The target is a DUF4440 domain-containing protein from Micrococcales. Its binding site is a largely hydrophobic surface of beta strands, bordered by loops that carry several charged residues.

Target sequence: MRATIAVADYGRGMRESDTEPFRAIRDAELSLLTSETRRDATRTAALLADGFVEIGRSGRRWTAPEIVAALAEEPERPAPTTSDWLFNRVAADLVLVTYVIRSDGSESRHSSLWRTDGPVLVFHQGTVVAS

The starting design is a 67-residue minibinder: MRSSDGLFGALSDALRRALETREEMLEEYLRENPDADVDERREAMEIYRITRSIIYDVLNALYALAN

Predicted starting complex, target first:
């Protein structure tokens, strides 16, 4: 009886953010994509864990203070369109999140590791998807 | 000063364990659903393949950070 329905449940949990902690984490990630948050350095910094790192395409390590400063200097823009969200709880306190951003004819896939307490972001990487 | 290396190691360990868990979940799903529709089975396998690819990409990034 449980067998056939399990496929939808197996995949649905990874694709949906209606349950905690995934909902809080998605909301926090979406917040970081808005100019309202990015222009508020205190608010941006509050979402980043001690030891947060972002990886650029060159392999360069970006620290939390560097990211906060860079985001605060960005021109105002509408929040981008996101899709294809996947959530994987990889430890009791840690969630791997991936999603796609589409903006101005380009597409990038983003991977983030979030601690559930906060939540706070520990790691972020974005890569351009070849079309 | 070397605490960032410990953090990346802990993150990598968590990701490897999560991949093992996802693999076990797929195996259990397939074992318990021998009559599942072909499309449903393919979707479950595809989700695992995507998850594995993502985890490996992050593991590679964390390895580069440790060097």
């Amino acid at each position: 009886m449980r067998a056939t329905i399990a496929v939808a449940d197996y995949g649905r949990g990874m694709r949906e953010s209606d349950t905690e902690p995934f909902r809080a984490i998605r909301d926090a990630e979406l917040s970081l994509l808005t100019s309202e948050t990015r222009r508020d350095a205190t608010r941006t910094a509050a979402l980043l864990a001690d030891g947060f790192v972002e990886i650029g395409r060159s392999g360069r390590r970006w620290t939390a203070p560097e990211i906060v400063a860079a985001l605060a200097e960005e021109p105002e823009r509408p929040a981008p369109t996101t899709s294809d969200w996947l959530f994987n709880r990889v430890a009791a306190d840690l969630v791997l999140v991936t999603y796609v951003i589409r903006s101005d004819g380009s597409e990038s896939r983003h991977s983030s590791l979030w601690r559930t307490d906060g939540p706070v972001l520990v790691f972020h990487q974005g890569t351009v998807v070849a079309s | 000063m070397r605490s960032s290396d410990g953090l990346f190691g802990a993150l990598s360990d968590a990701l490897r364990r999560a991949l093992e868990t996802r693999e076990e979940m797929l195996e259990e799903y397939l074992r318990e659903n021998p009559d599942a529709d072909v499309d449903e089975r393919r979707e479950a396998m595809e989700i695992y393949r995507i998850t594995r690819s993502i985890i490996y990409d992050v593991l590679n990034a964390l390895y580069a950070l440790a060097n």

Every structure here is a prediction, and every binding outcome is inferred from those structures, with nothing measured. The binder lays two helices across the site. The first meets target V53, V90, L94, L113 and V122, while the second runs from target Y10 past L96 to F123 and R61. Each candidate is made from, and compared with, the best design so far, called the template.

The first candidate combines L15F and A18F in the first helix, where L15 rests on target V90 and L113, and A18 on V90. The variant is predicted to bind less tightly than the template and is set aside. It cannot be placed reliably on the target, so crowding by the two rings is only a guess.

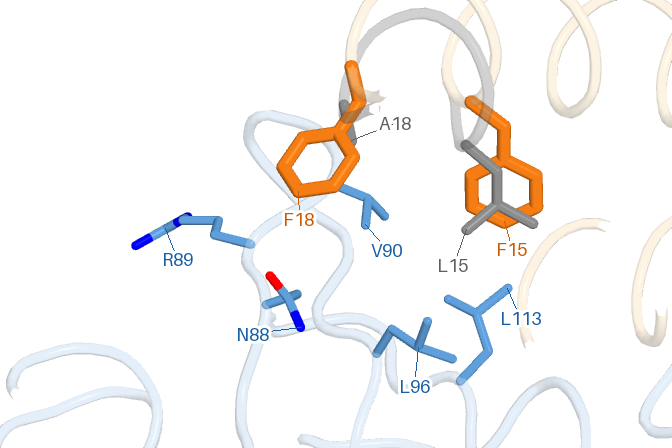
L15F and A18F near target V90 and L113, with old side chains in gray, new ones in orange and target residues in blue. Each close-up shows one of several predicted models, with close polar atoms joined by dashes; only those that persist from model to model count as bonds in the text.

M45V and I54A both shrink side chains in the second helix. M45 has no consistent partner, while I54 presses on target L96 and T98. Relative to the template, the pair strengthens the predicted association, and both mutations are carried forward. A54 only grazes target L96, T98 and S111, but binder I47 and I50 now reach target L86, as binder T51 leaves target M14. Less bulk at position 54 may let the helix settle differently, though neither mutation is tested alone.

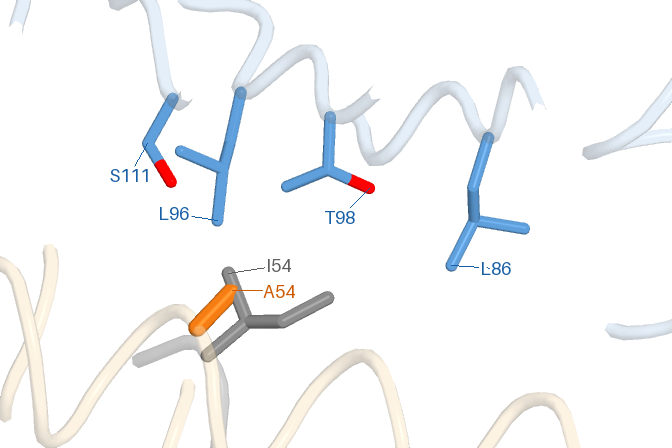
I54A beside target L86, L96, T98 and S111.

E28L replaces a first-helix glutamate that lies against target V7. The variant is expected to associate more readily, and it becomes the template. L28 sits against target I5, while binder I47 loses target M14. Leucine probably suits these nonpolar residues near the target's N-terminus better than a carboxylate, which is costly to remove from water.

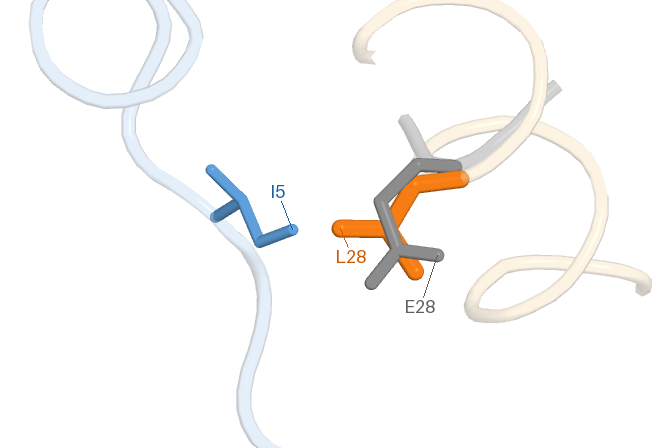
E28L beside target I5, with the old binder laid onto the new pose.

M25E changes a first-helix methionine that leans on target Y10. The mutation is computed to be unfavorable for binding, so methionine stays. E25 still meets that tyrosine, but the binder shifts, bringing its R22 and I47 against target M14 and its L28 against target V7. These additions apparently fail to repay the cost of putting a charge against an aromatic ring.

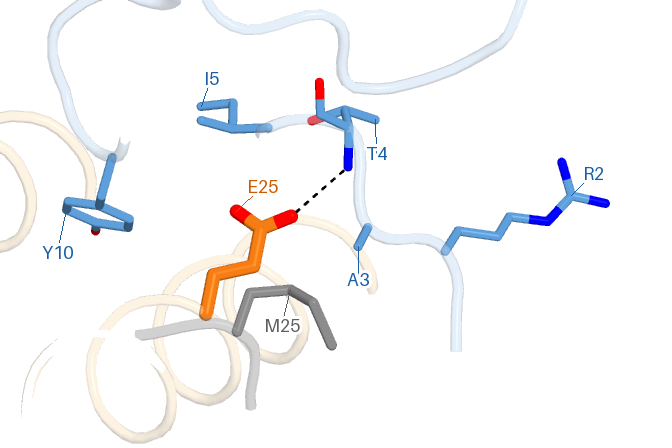
M25E with target Y10 and residues R2 to I5.

Next come A44E and T51H in the second helix. A44 brushes target Y10 and R12, and T51 hydrogen-bonds to target N88. This candidate is dropped, with far worse predicted binding. E44 makes only glancing contacts, while H51 lies against target M14, L86 and N88 without the hydrogen bond. That lost bond, the larger ring or the new charge could each contribute.

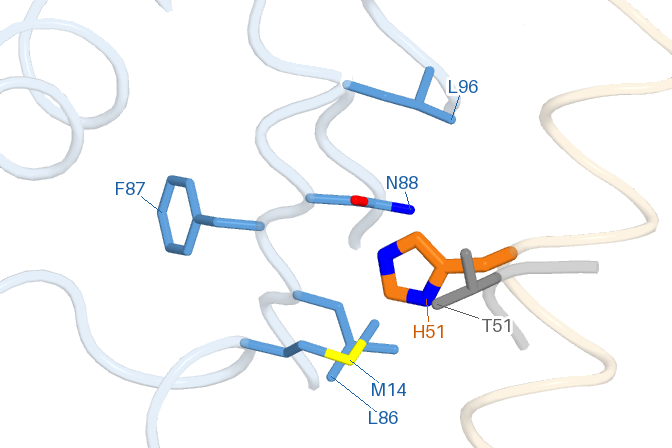
T51H among target M14, L86 and N88.

L7F alters a leucine early in the first helix that has no persistent target contact in this template. With L7F, the binder is expected to bind less tightly, and leucine is retained. F7 reaches target V122, and binder A61 gains target I55. The contacts do not explain the decline, a reminder that touching more of the target need not improve a design.

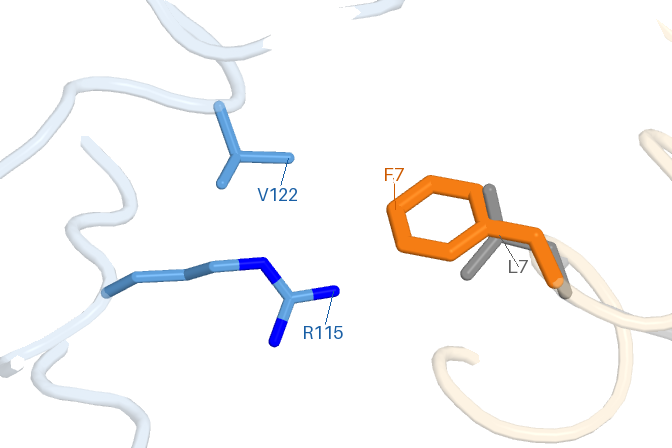
L7F near target R115 and V122.

R22S shortens a first-helix arginine that rests on target G11 and hydrogen-bonds to target N88 and the backbone of R89. The modelled complex holds together less tightly than the template's, so the mutation is discarded. S22 keeps no steady hold on the target, probably because serine cannot span the gap and little else changes to compensate, although binder A61 again gains target I55.

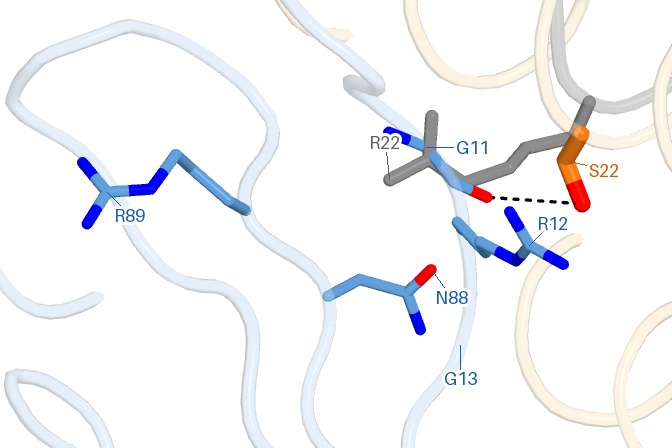
R22S with target G11, N88 and R89.

N33M falls in the loop between the binder's helices, where N33 skims target A3. Relative to the template, it weakens the predicted association and is not kept. M33 only brushes target T4, V7 and A8. Elsewhere the binder gains contacts with target M14 and V7, but its T51 no longer nestles against target N88. The loop change may nudge the helices into a poorer fit.

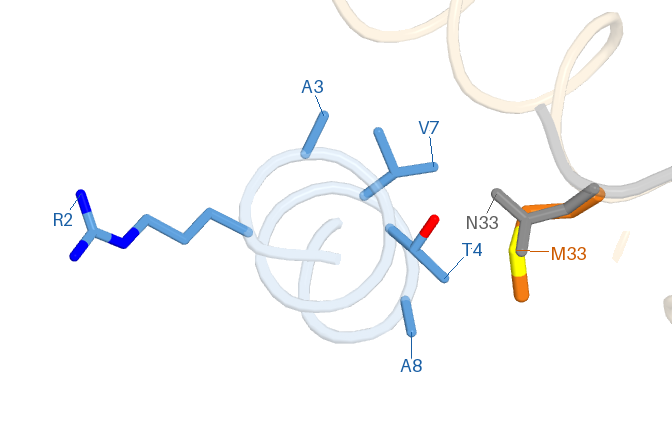
N33M near target A3, T4, V7 and A8.

R22I and A54V change one residue in each helix: the arginine bonded to target N88 and R89, and the alanine grazing target L96, T98 and S111. The variant is predicted to associate far less readily, and the template stands. I22 makes faint contact with target Y10 and N88, while V54 fits against target L96 and T98. Isoleucine cannot replace arginine's side-chain hydrogen bonds, and valine may restore unwanted bulk, but the effects cannot be separated.

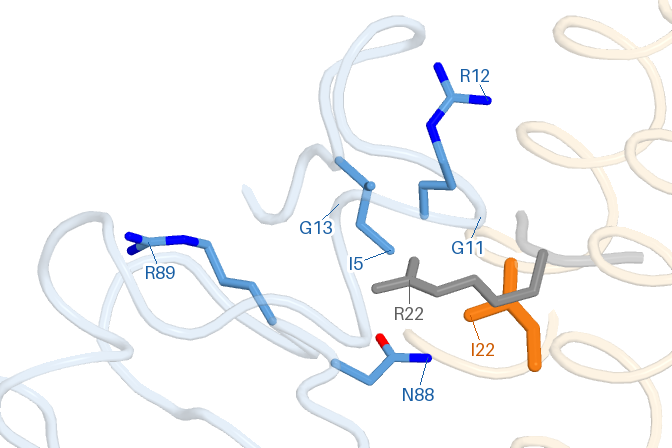
R22I with target G11, N88 and R89.

Another candidate pairs L15P with I50Y. L15 sits on target V90, and I50, in the second helix, on target L86. The combination is computed to be highly unfavorable for binding and is rejected. No dependable bound arrangement emerges. Proline lacks the backbone amide hydrogen that a helix uses for bonding, so distortion is plausible, though the bulky tyrosine may also matter.

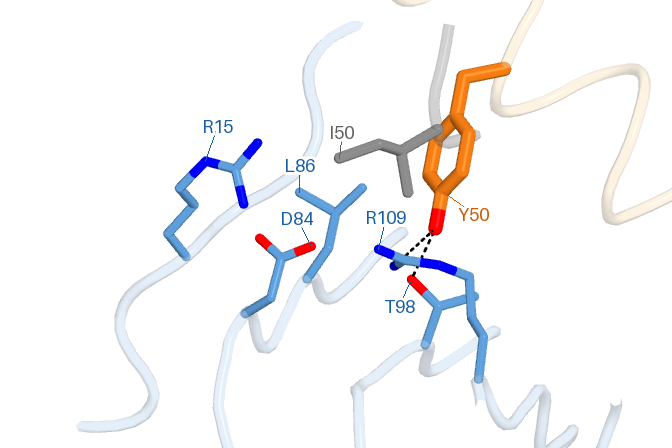
I50Y near target R15, D84 and L86.

M25R and L65Q act at opposite ends of the interface. M25 touches target Y10, while L65, late in the second helix, covers target V53, I55 and R61 and makes a backbone hydrogen bond to that arginine. This variant is dropped, as it is predicted to bind far worse. R25 meets target A6 and forms a salt bridge with target D9, but Q65 keeps only its packing against target R61. Lost hydrophobic contact at either position may outweigh the salt bridge and the contacts gained elsewhere.

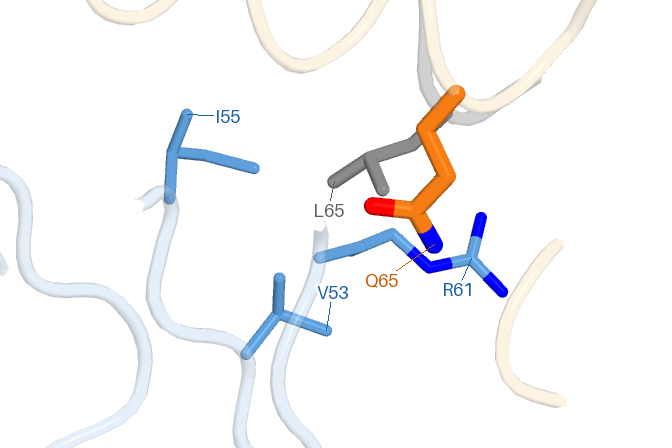
L65Q beside target V53, I55 and R61.

R22N and I50E replace the arginine bonded to target N88 and R89 and the isoleucine resting on target L86. With both, the binder is expected to bind more tightly, and this becomes the template. N22 has no lasting contact, whereas E50 forms a salt bridge with target R15 while still touching L86. Binder L7 gains target G51, binder Y48 gains target R12, and binder I47 leaves L86. Since shortening R22 to serine was unfavorable, the new charge pair is a plausible explanation, but no candidate isolates it.

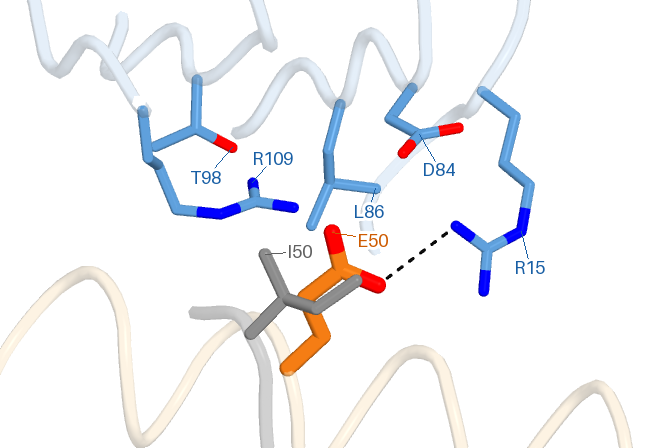
I50E near target R15, D84 and L86.

I55F enlarges a second-helix residue that only just reaches target L96. The resulting complex is predicted to be far less tight than the template's, so isoleucine stays. F55 presses on target N88, V90 and L96, while binder I47 and Y48 both lose their packing against target R12. The ring may act as a wedge, levering the helix away from that loop.

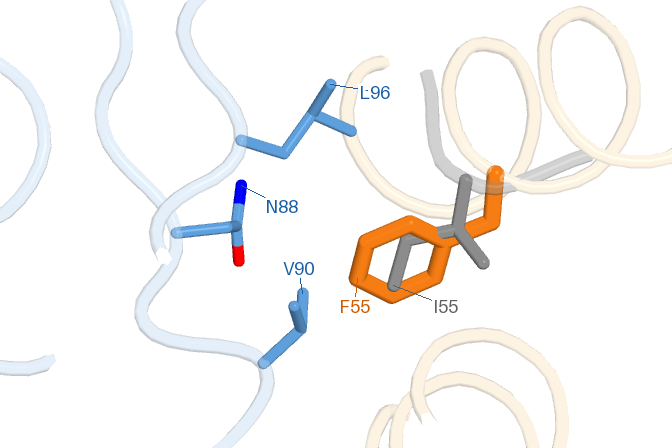
I55F among target N88, V90 and L96.

L11W and I47G enlarge one side chain and remove another. L11, in the first helix, nestles among target L94, L113 and V122, and I47, in the second, lies along target R12, G13 and R15. Relative to the template, the pair greatly weakens the computed association and is abandoned. W11 loses target L94, and G47 scarcely reaches the loop. Despite some new contacts, the salt bridge from binder E43 to target R15 and the hydrogen bond from binder T51 to target N88 disappear. Tryptophan may fit poorly, and glycine may loosen both the helix and its grip.

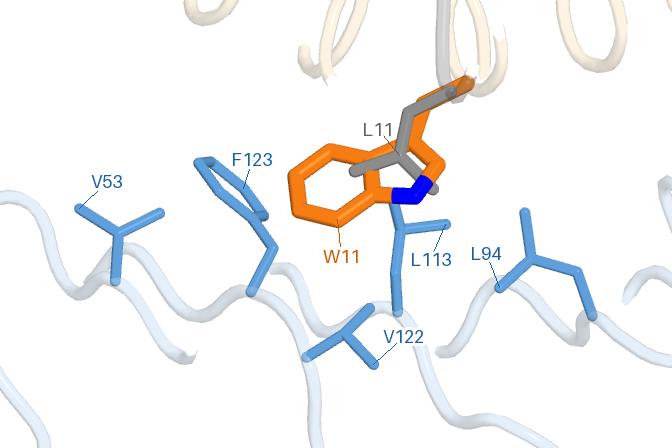
L11W among target L94, L113 and V122.

L15Y changes only the leucine lying on target V90 and L113. The variant is expected to associate far less readily, and leucine remains. Its position on the target is too uncertain to read contacts from. All the replacements tried here are consistent with a need for a moderately sized, nonpolar, helix-friendly residue, though only this one is tested alone.

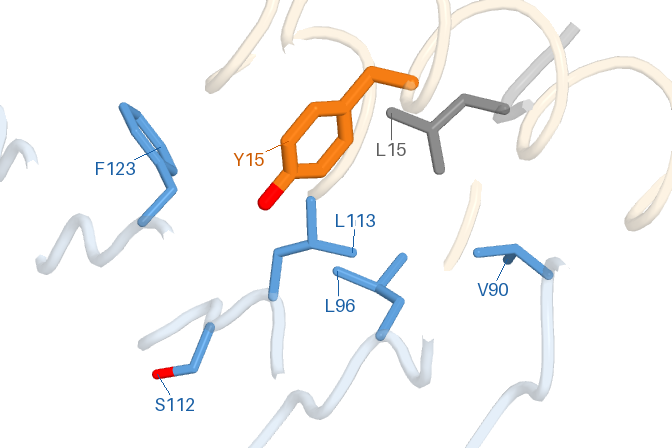
L15Y near target V90, L96 and L113.

A64F and L65F put neighboring rings at the end of the second helix. A64 makes a backbone hydrogen bond to target R61, and L65 covers target V53, I55 and R61. The pair is predicted to be strongly unfavorable for binding and is not adopted. F64 grazes target G59 and loses the hydrogen bond, while F65 trades target V53 for G59. Farther away, the first helix gains contacts near the target's N-terminus, and binder I47 leaves target R12 and G13, suggesting that the added bulk displaces the binder.

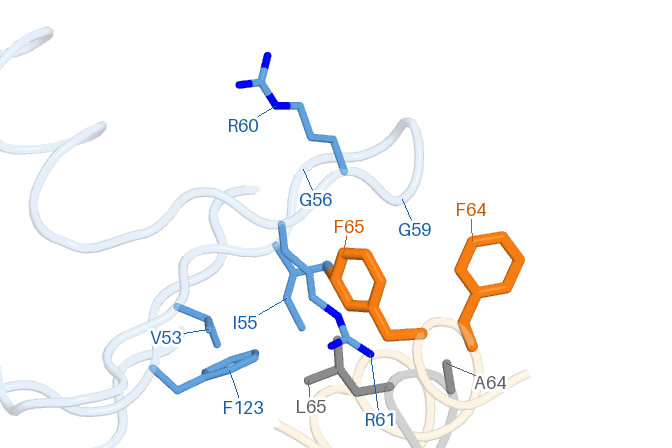
A64F and L65F near target V53, I55, G59 and R61.

The best design overall carries R22N, E28L, M45V, I50E and I54A. It is predicted to bind far better than the starting design, with a confidently modelled interface.

Final sequence: MRSSDGLFGALSDALRRALETNEEMLELYLRENPDADVDERREAVEIYRETRSAIYDVLNALYALAN

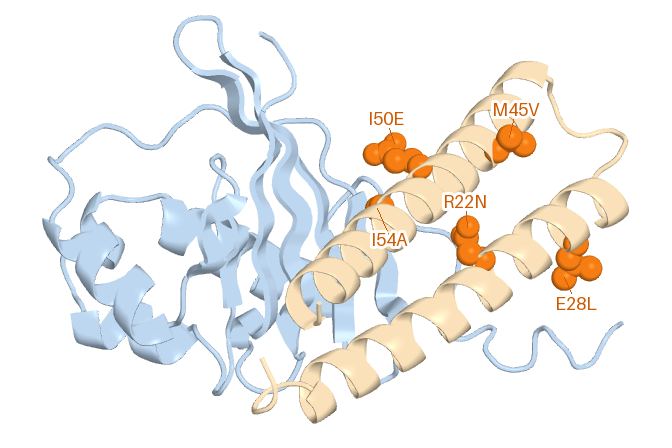
The whole final complex, with the target in pale blue, the binder in pale orange and side chains that differ from the start as orange spheres.

Against the target's strands, the predictions favor hydrophobic side chains of well-matched size. Binder L11, L15 and A18 cover the patch formed by target V90, L94, L113 and V122. Binder V58, A61 and L62 gather around target F123, while binder F8 and L65 meet target V53. Alongside this core, the favored design has specific polar partners: binder E43 and E50 pair with target R15, binder T51 bonds to target N88, and the backbone of binder A64 bonds to target R61. Binder I47 and Y48 hold the loop around target R12.

The predictions also favor nonpolar residues over glutamate at binder positions 25 and 28 and, on evidence from paired mutations, a small residue at 54. They argue against aromatic replacements at 7, 15 and 55. Less certainly, because these mutations came in pairs, they disfavor rings at 11, 18, 50, 51, 64 and 65, a polar residue at 65, and proline at 15 or glycine at 47. The modelled target prefers intact helices with mostly compact nonpolar side chains over its strands and acidic ones within reach of its R15.